The binder covers a largely helical surface of 2-amino-4-hydroxy-6-hydroxymethyldihydropteridine pyrophosphokinase from Bacteroidota, where leucines and valines lie among glutamates, bordered by loops and strands.

Target sequence: MKDLVIGLGSNLGDRRENLNEAIRRMASFFGEPVRVSTFIETEPWGFESGNRFMNGAALFSVELVELVEGVELVEGVELVELVELVEGVELLKKLQGIEREMGRVRKVETEGYSDRIIDLDILFYGDMVYSSPELTIPHPHLHEREFVLKPLVEICPGRVHPVLKLTISDLIGLPAVG

The starting design is a 73-residue minibinder that meets this surface with two helices.

Starting sequence: DKMYEIVKRINKQLVEIEKDHLKRIEELKKAGKIKEYEEYKKEAQEHMRKLQRDLIRPQKQYLEDWLKKNGKN

Predicted structure:
Amino acid sequence: MKDLVIGLGSNLGDRRENLNEAIRRMASFFGEPVRVSTFIETEPWGFESGNRFMNGAALFSVELVELVEGVELVEGVELVELVELVEGVELLKKLQGIEREMGRVRKVETEGYSDRIIDLDILFYGDMVYSSPELTIPHPHLHEREFVLKPLVEICPGRVHPVLKLTISDLIGLPAVG
Amino acid sequence: DKMYEIVKRINKQLVEIEKDHLKRIEELKKAGKIKEYEEYKKEAQEHMRKLQRDLIRPQKQYLEDWLKKNGKN
Repeated sequence: MKDLVIGLGSNLGDRRENLNEAIRRMASFFGEPVRVSTFIETEPWGFESGNRFMNGAALFSVELVELVEGVELVEGVELVELVELVEGVELLKKLQGIEREMGRVRKVETEGYSDRIIDLDILFYGDMVYSSPELTIPHPHLHEREFVLKPLVEICPGRVHPVLKLTISDLIGLPAVG
Repeated sequence: DKMYEIVKRINKQLVEIEKDHLKRIEELKKAGKIKEYEEYKKEAQEHMRKLQRDLIRPQKQYLEDWLKKNGKN
């Protein structure tokens, strides 16, 4: 079992219902969430919009690939890395699918590219560390964003960031947080 | 996606091939053939490392290519 931590945001339509609907759809893949943060209202980051965001976070306990047997003669680093990448890609596919489906069922006129019915981000997946332009785990900006860290403190304050080696509680206290 | 099945097949293949190596290593050890045991163990380890790379890296490349084509955050 690995901890899957998902960040959620919405700034179009019934924002609270959008977050709740996304959580229901994720639960069909990942099981019931272990914890869900309260939802907070925030100002749009990095652009001007008349629409305020509503943000939250959800924690799931998942097992995407069942137990992989170890190899004794050599370290299984290559296999572990493959398993994690398979899991990361599968998570991305499922979240993108939910985002697309929710966008199809909502009446969304042409909007600025920053206005979204739903945004779903992988914040953490166990202790996985992976970096590419298309997929970065842990999320590359989570430690810089108060609208991410506030929900996270509610649901996993003691979680250690696998790269930064600080807890969520430590991170929210840093002066660089906006 | 069939990638989970591919990972499981690769893992099983590695474990099965390793079992043959471990059996031979144990035979040499029980026979008291220490020099041959050490030489064979090194060869088996090198074989297992090469096998891991040969089976795994194409799958990693496929996933990385998929991400470049389809992964947009």

All structures and binding effects here are computed predictions, and experiments might show something different.

## Trial 1: positions 60, 64 and 71

The replacements are p.Lys60Arg + p.Glu64Arg + p.Gly71Ser. Binder Lys60 forms a salt bridge with target Glu81 and rests on Leu82, while the other two only graze the target.

The predicted effect is negative. Arg60 pairs with target Glu78 instead, Arg64 hydrogen-bonds to target Tyr130, and Ser71 meets target Glu134. These gains may not repay the packing lost on the target's Leu73, Leu82 and Tyr130.

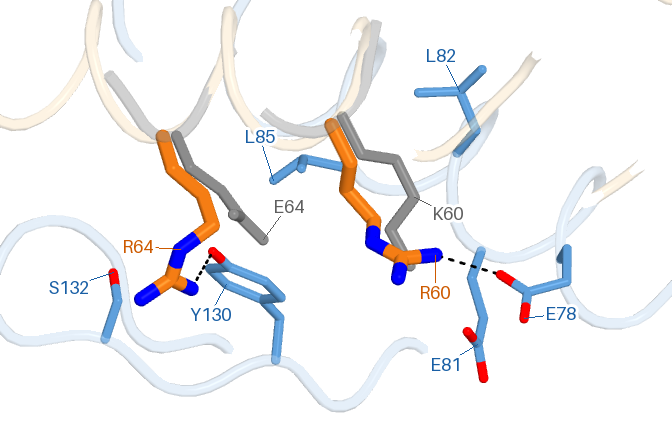
Replacements p.Lys60Arg + p.Glu64Arg near target Glu78, Glu81 and Tyr130, with old side chains gray, new ones orange and target residues blue. Throughout, dashed lines are the polar contacts of just the one model drawn; the description keeps to bonds found in a majority of the models.

## Trial 2: positions 18, 53, 56 and 67

Next is p.Glu18Lys + p.Arg53Lys + p.Ile56Met + p.Leu67Phe. Binder Glu18 hydrogen-bonds to the target backbone at Glu72 and Leu73, and Arg53 skims target Glu78. Ile56 lies against target Glu78, Leu79 and Leu82, and Leu67 against target Val89, Tyr130, Glu134 and Leu135.

This is a far poorer predicted binder. It cannot be placed reliably on the target, so no contacts explain the result.

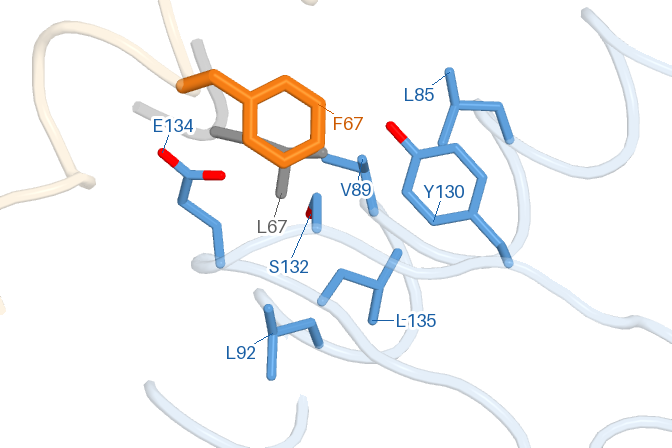
Replacement p.Leu67Phe among target Val89, Tyr130 and Leu135.

## Trial 3: positions 3, 8, 14 and 72

In p.Met3Ala + p.Lys8Gly + p.Leu14Lys + p.Lys72Met, only Met3 starts with a firm contact, to target Val86.

The modelled interface deteriorates. Ala3 still reaches that valine, but the other three gain no firm hold. Glycine may destabilize the first helix.

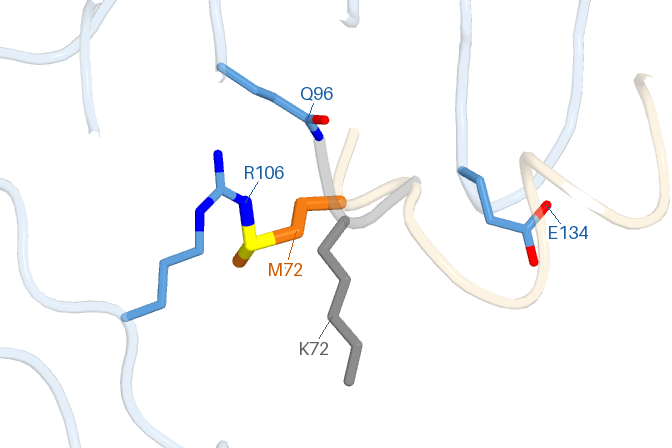
Replacement p.Lys72Met near target Gln96 and Glu134.

## Trial 4: positions 3, 18, 59 and 67

The set p.Met3Leu + p.Glu18Asp + p.Gln59Ile + p.Leu67Ile alters residues touching target Val86, the Val71 to Leu73 stretch, Leu82 and the Val89 patch, respectively.

It is predicted to be neutral, and the working design remains the starting one. Leu3 loosens, but Asp18 keeps the backbone hydrogen bonds and both isoleucines keep their predecessors' partners, which probably explains the tolerance.

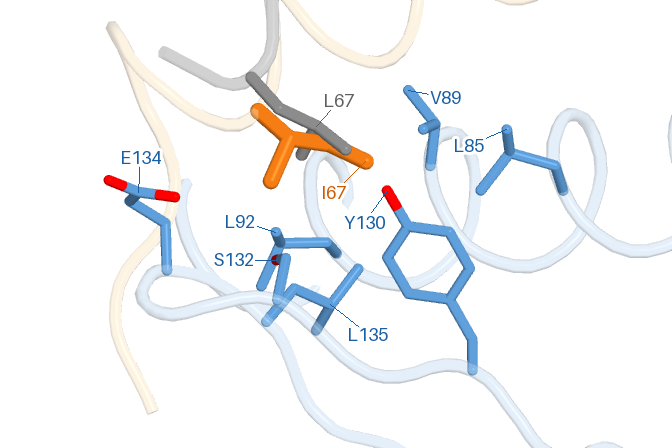
Replacement p.Leu67Ile beside target Val89, Tyr130 and Leu135.

## Trial 5: positions 18, 59 and 72

Consider p.Glu18Ala + p.Gln59Asn + p.Lys72Phe. Beforehand, Glu18 holds the target backbone, Gln59 touches target Leu82, and Lys72 brushes target Gln96.

The combination is predicted to diminish binding. Asn59 keeps its partner and Phe72 settles against target Gln96, but Ala18 hardly reaches the target. Losing hydrogen bonds without gaining packing there is a plausible cost.

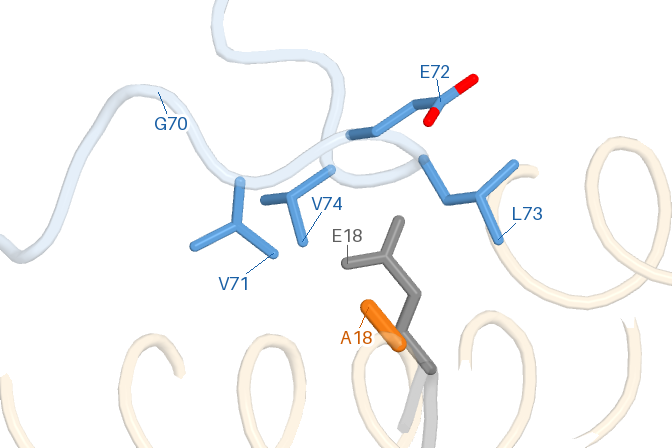
Replacement p.Glu18Ala beside target Val71, Glu72 and Leu73.

## Trial 6: positions 1, 25 and 56

Here p.Asp1Trp + p.Ile25Val + p.Ile56Leu changes a salt-bridge partner of target Lys93, a contact with target Leu73, and the isoleucine over target Leu79 and Leu82.

The result is a poorer predicted binder. Trp1 loses the salt bridge and the shorter Val25 loses contact. Leu56 retains its partners, though binder Lys60 lets go of target Glu81 and Leu82. Any of these losses could contribute.

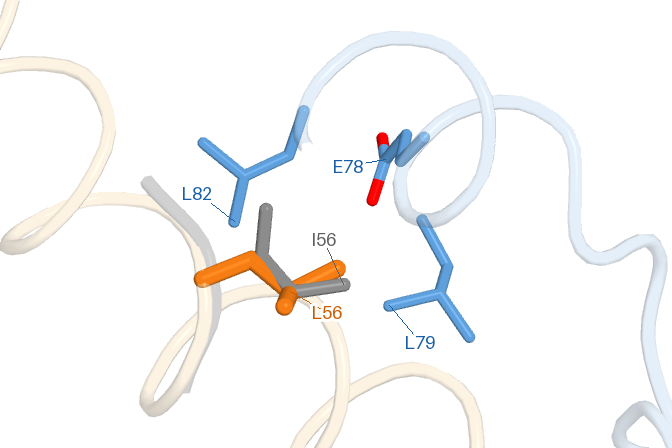
Replacement p.Ile56Leu with target Glu78, Leu79 and Leu82.

## Trial 7: positions 22, 59 and 67

The replacements p.Leu22Ile + p.Gln59His + p.Leu67Tyr affect contacts with target Leu73, Leu82 and the Val89 patch, respectively.

Together they are predicted to be deleterious. Ile22 keeps its contact, while His59 nearly loses its own. Tyr67 hydrogen-bonds to the target backbone at Leu85 and Val89 but leaves Tyr130 and Glu134. Reduced packing, including on target Leu82, may outweigh the new bonds.

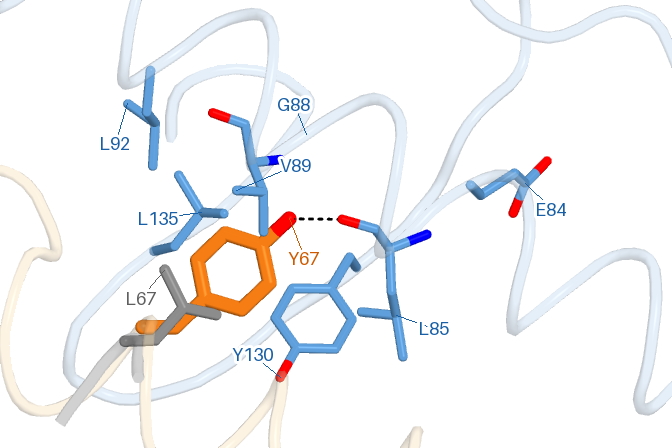
Replacement p.Leu67Tyr among target Leu85, Gly88, Val89 and Leu92.

## Trial 8: positions 3, 60 and 68

Before p.Met3Gln + p.Lys60Asp + p.Lys68Gln, Met3 sits on target Val86, Lys60 pairs with target Glu81, and Lys68 grazes target Glu134.

The predicted effect is strongly negative. Gln3 disengages, Asp60 forms no salt bridge, and Gln68 stays peripheral. Repulsion between the aspartate and target Glu78 and Glu81 is one likely contributor.

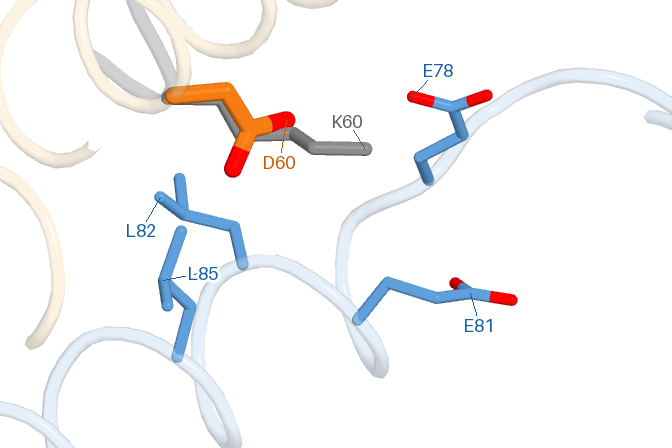
Replacement p.Lys60Asp near target Glu78, Glu81 and Leu82.

## Trial 9: positions 11, 15 and 56

Now take p.Asn11Tyr + p.Val15His + p.Ile56Tyr. Asn11 touches target Val68 and Leu79 and hydrogen-bonds to the Glu69 backbone. Binder Val15 is marginal, while Ile56 covers target Glu78, Leu79 and Leu82.

The modelled interface deteriorates sharply. Tyr11 loses the hydrogen bond, His15 stays marginal, Tyr56 leaves target Leu79, and binder Lys60 loses its salt bridge. The rings may be too bulky here.

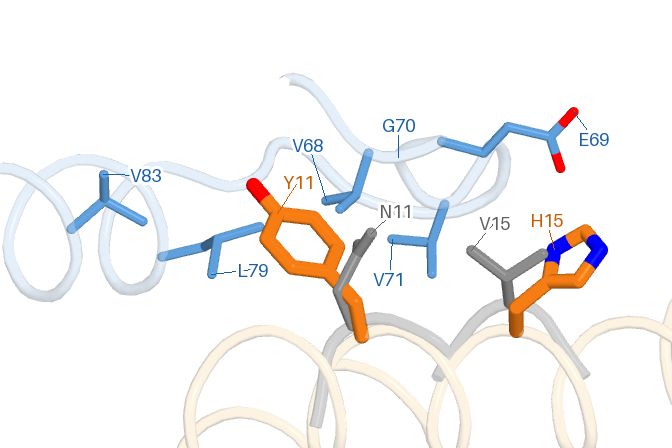
Replacements p.Asn11Tyr + p.Val15His near target Val68, Glu69 and Leu79.

## Trial 10: positions 18, 45, 67 and 73

In p.Glu18Pro + p.Gln45Glu + p.Leu67Ile + p.Asn73Lys, the first two old residues both hydrogen-bond to the backbone of target Leu73. Binder Leu67 covers the target's Val89 patch, and Asn73 skims target Gln96 and Pro133.

This set is predicted to diminish binding, although Lys73 gains a salt bridge to target Glu99 and backbone hydrogen bonds. Ile67 keeps most partners, but Pro18 loses its hydrogen bonds and Glu45 disengages. Proline may also distort the first helix.

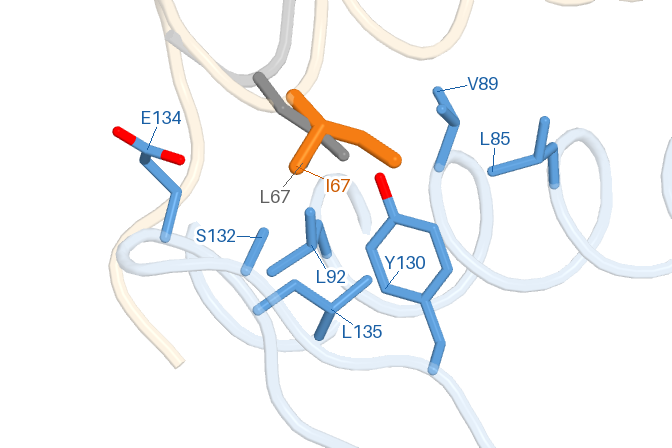
Replacement p.Leu67Ile near target Val89, Glu134 and Leu135.

## Trial 11: positions 15, 45 and 52

The set p.Val15Gly + p.Gln45Met + p.Gln52Glu removes a marginal valine and two glutamines bonded to the target backbone at Leu73 and Glu75.

Its predicted effect is negative. Gly15 makes no lasting contact, Met45 rests on target Leu73, and Glu52 meets target Gly76 and Glu78. The missing hydrogen bonds and a more flexible helix are possible causes.

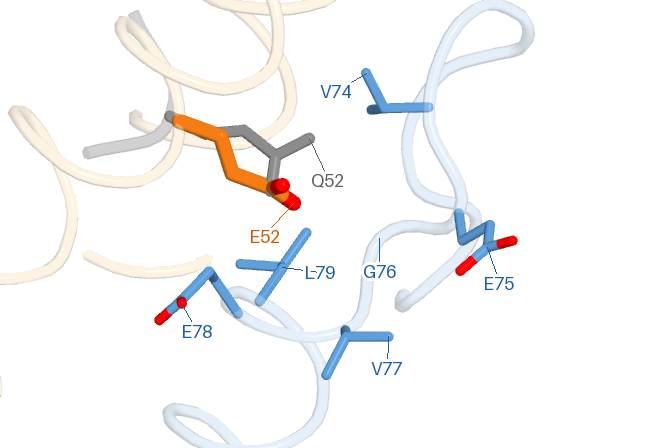
Replacement p.Gln52Glu beside target Glu75, Gly76 and Glu78.

## Trial 12: positions 18, 22 and 57

With p.Glu18Asn + p.Leu22Ala + p.Arg57Phe, two residues touching target Leu73 change, along with a salt-bridge partner of target Glu78.

The combination is predicted to be highly deleterious. Asn18 bonds to the backbone of target Val74 instead, Ala22 loses contact, and Phe57 trades the salt bridge for target Val80. Lost packing and charge pairing probably add up.

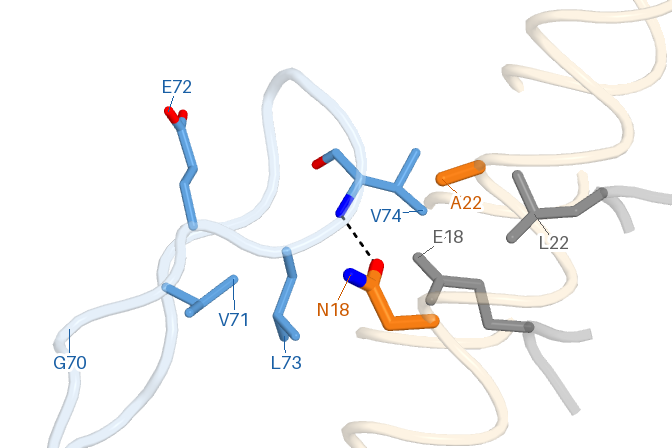
Replacements p.Glu18Asn + p.Leu22Ala near target Glu72, Leu73 and Val74.

## Trial 13: positions 22, 60 and 70

Before p.Leu22Glu + p.Lys60Arg + p.Asn70His, Leu22 contacts target Leu73, Lys60 holds target Glu81 and Leu82, and Asn70 brushes target Gln96.

The variant is a poorer predicted binder. His70 gains a backbone hydrogen bond with target Gln96, but Glu22 disengages and Arg60 makes only glancing contacts. A charged side chain seems ill suited to covering target Leu73.

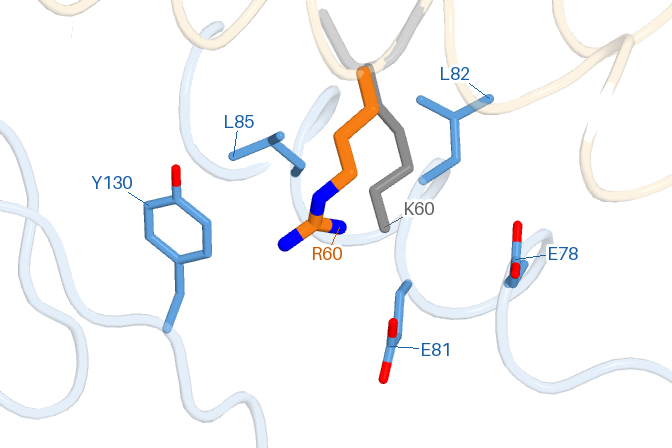
Replacement p.Lys60Arg near target Glu81, Leu82 and Leu85.

## Trial 14: positions 4, 11, 18 and 52

The replacements are p.Tyr4Phe + p.Asn11Ala + p.Glu18Phe + p.Gln52Glu. Tyr4 lies against target Leu64, Val65, Val86 and Glu90, and the other three hydrogen-bond to the target backbone.

The modelled interface improves, and this becomes the working design. The binder shifts, placing Phe4 on target Val86, Val89, Glu90 and Lys93, Ala11 on target Leu82, and Phe18 on target Leu67, Leu73, Gly76 and Leu79. Binder Lys8 gains a salt bridge to target Glu90.

Hydrophobic burial plausibly outweighs both the lost hydrogen bonds and the closeness of Glu52 to the like-charged target Glu78. No single replacement can take the credit, and p.Gln52Glu also occurs in the deleterious set of trial 11.

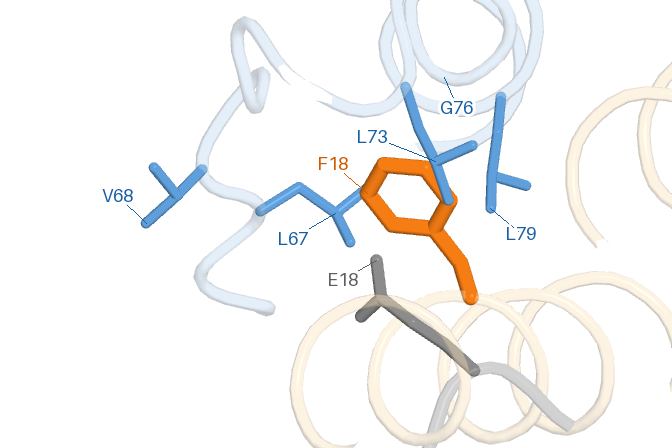
Replacement p.Glu18Phe among target Leu67, Leu73 and Leu79, with the old binder laid onto the new pose.

## Trial 15: positions 45, 55 and 60

The new working design receives p.Gln45Ser + p.Leu55Lys + p.Lys60Met. In its pose, Gln45 touches target Leu73 and Glu75, Leu55 has no stable partner, and Lys60 bridges target Glu78 and Glu81 while resting on Leu82.

This set is predicted to boost binding and is carried forward. Ser45 meets target Val74, Lys55 stays off the interface, and Met60 spreads across target Glu81, Leu82 and Leu85. Covering those leucines may compensate for the lost salt bridges, though methionine is not tested alone.

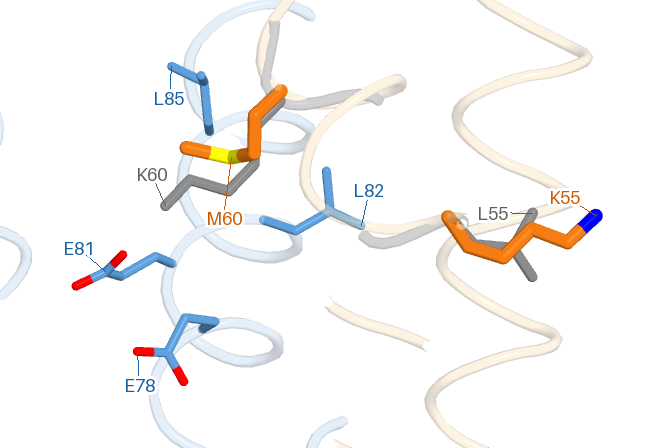
Replacements p.Lys60Met + p.Leu55Lys with target Glu78, Glu81, Leu82 and Leu85.

## What the target wants

The best design combines the replacements of trials 14 and 15 and is a far better predicted binder than the start, with a confidently modelled interface.

Final sequence: DKMFEIVKRIAKQLVEIFKDHLKRIEELKKAGKIKEYEEYKKEASEHMRKLERDKIRPQMQYLEDWLKKNGKN

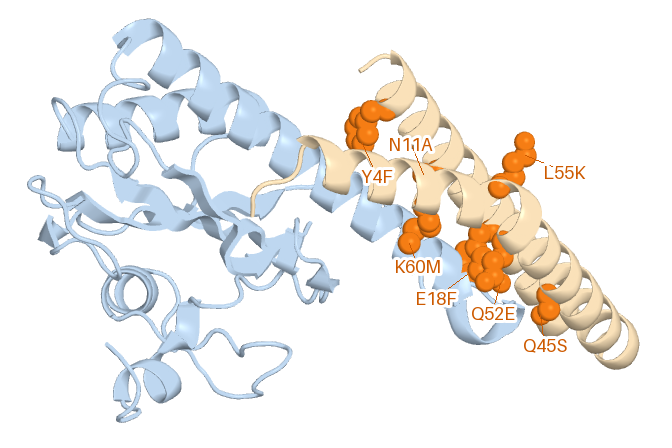
The whole final complex, with the target pale blue, the binder pale orange and side chains that differ from the start as orange spheres.

The predictions favor hydrophobic coverage of the target's Leu79, Leu82, Leu85, Val86 and Val89. The binder's second helix supplies Ile56, Met60, Leu63, Trp66 and Leu67, with isoleucine apparently tolerated at 67. Its first helix supplies aromatic rings at 4 and 18, a small side chain at 11, and aliphatic ones at 14, 15 and 22, the last covering target Leu73. Complementary charges flank this core: binder Asp1, Lys8, Lys19 and Arg49 pair with target Lys93, Glu90, Glu66 and Glu75, respectively.

The predictions disfavor sets that put glycine or proline in the first helix, tyrosines at 11 and 56, alanine or glutamate at 22, or aspartate or arginine at 60. Because replacements always come in groups, each of these preferences is an inference. Overall, the models favor preserving close nonpolar packing over adding polar contacts at the edge.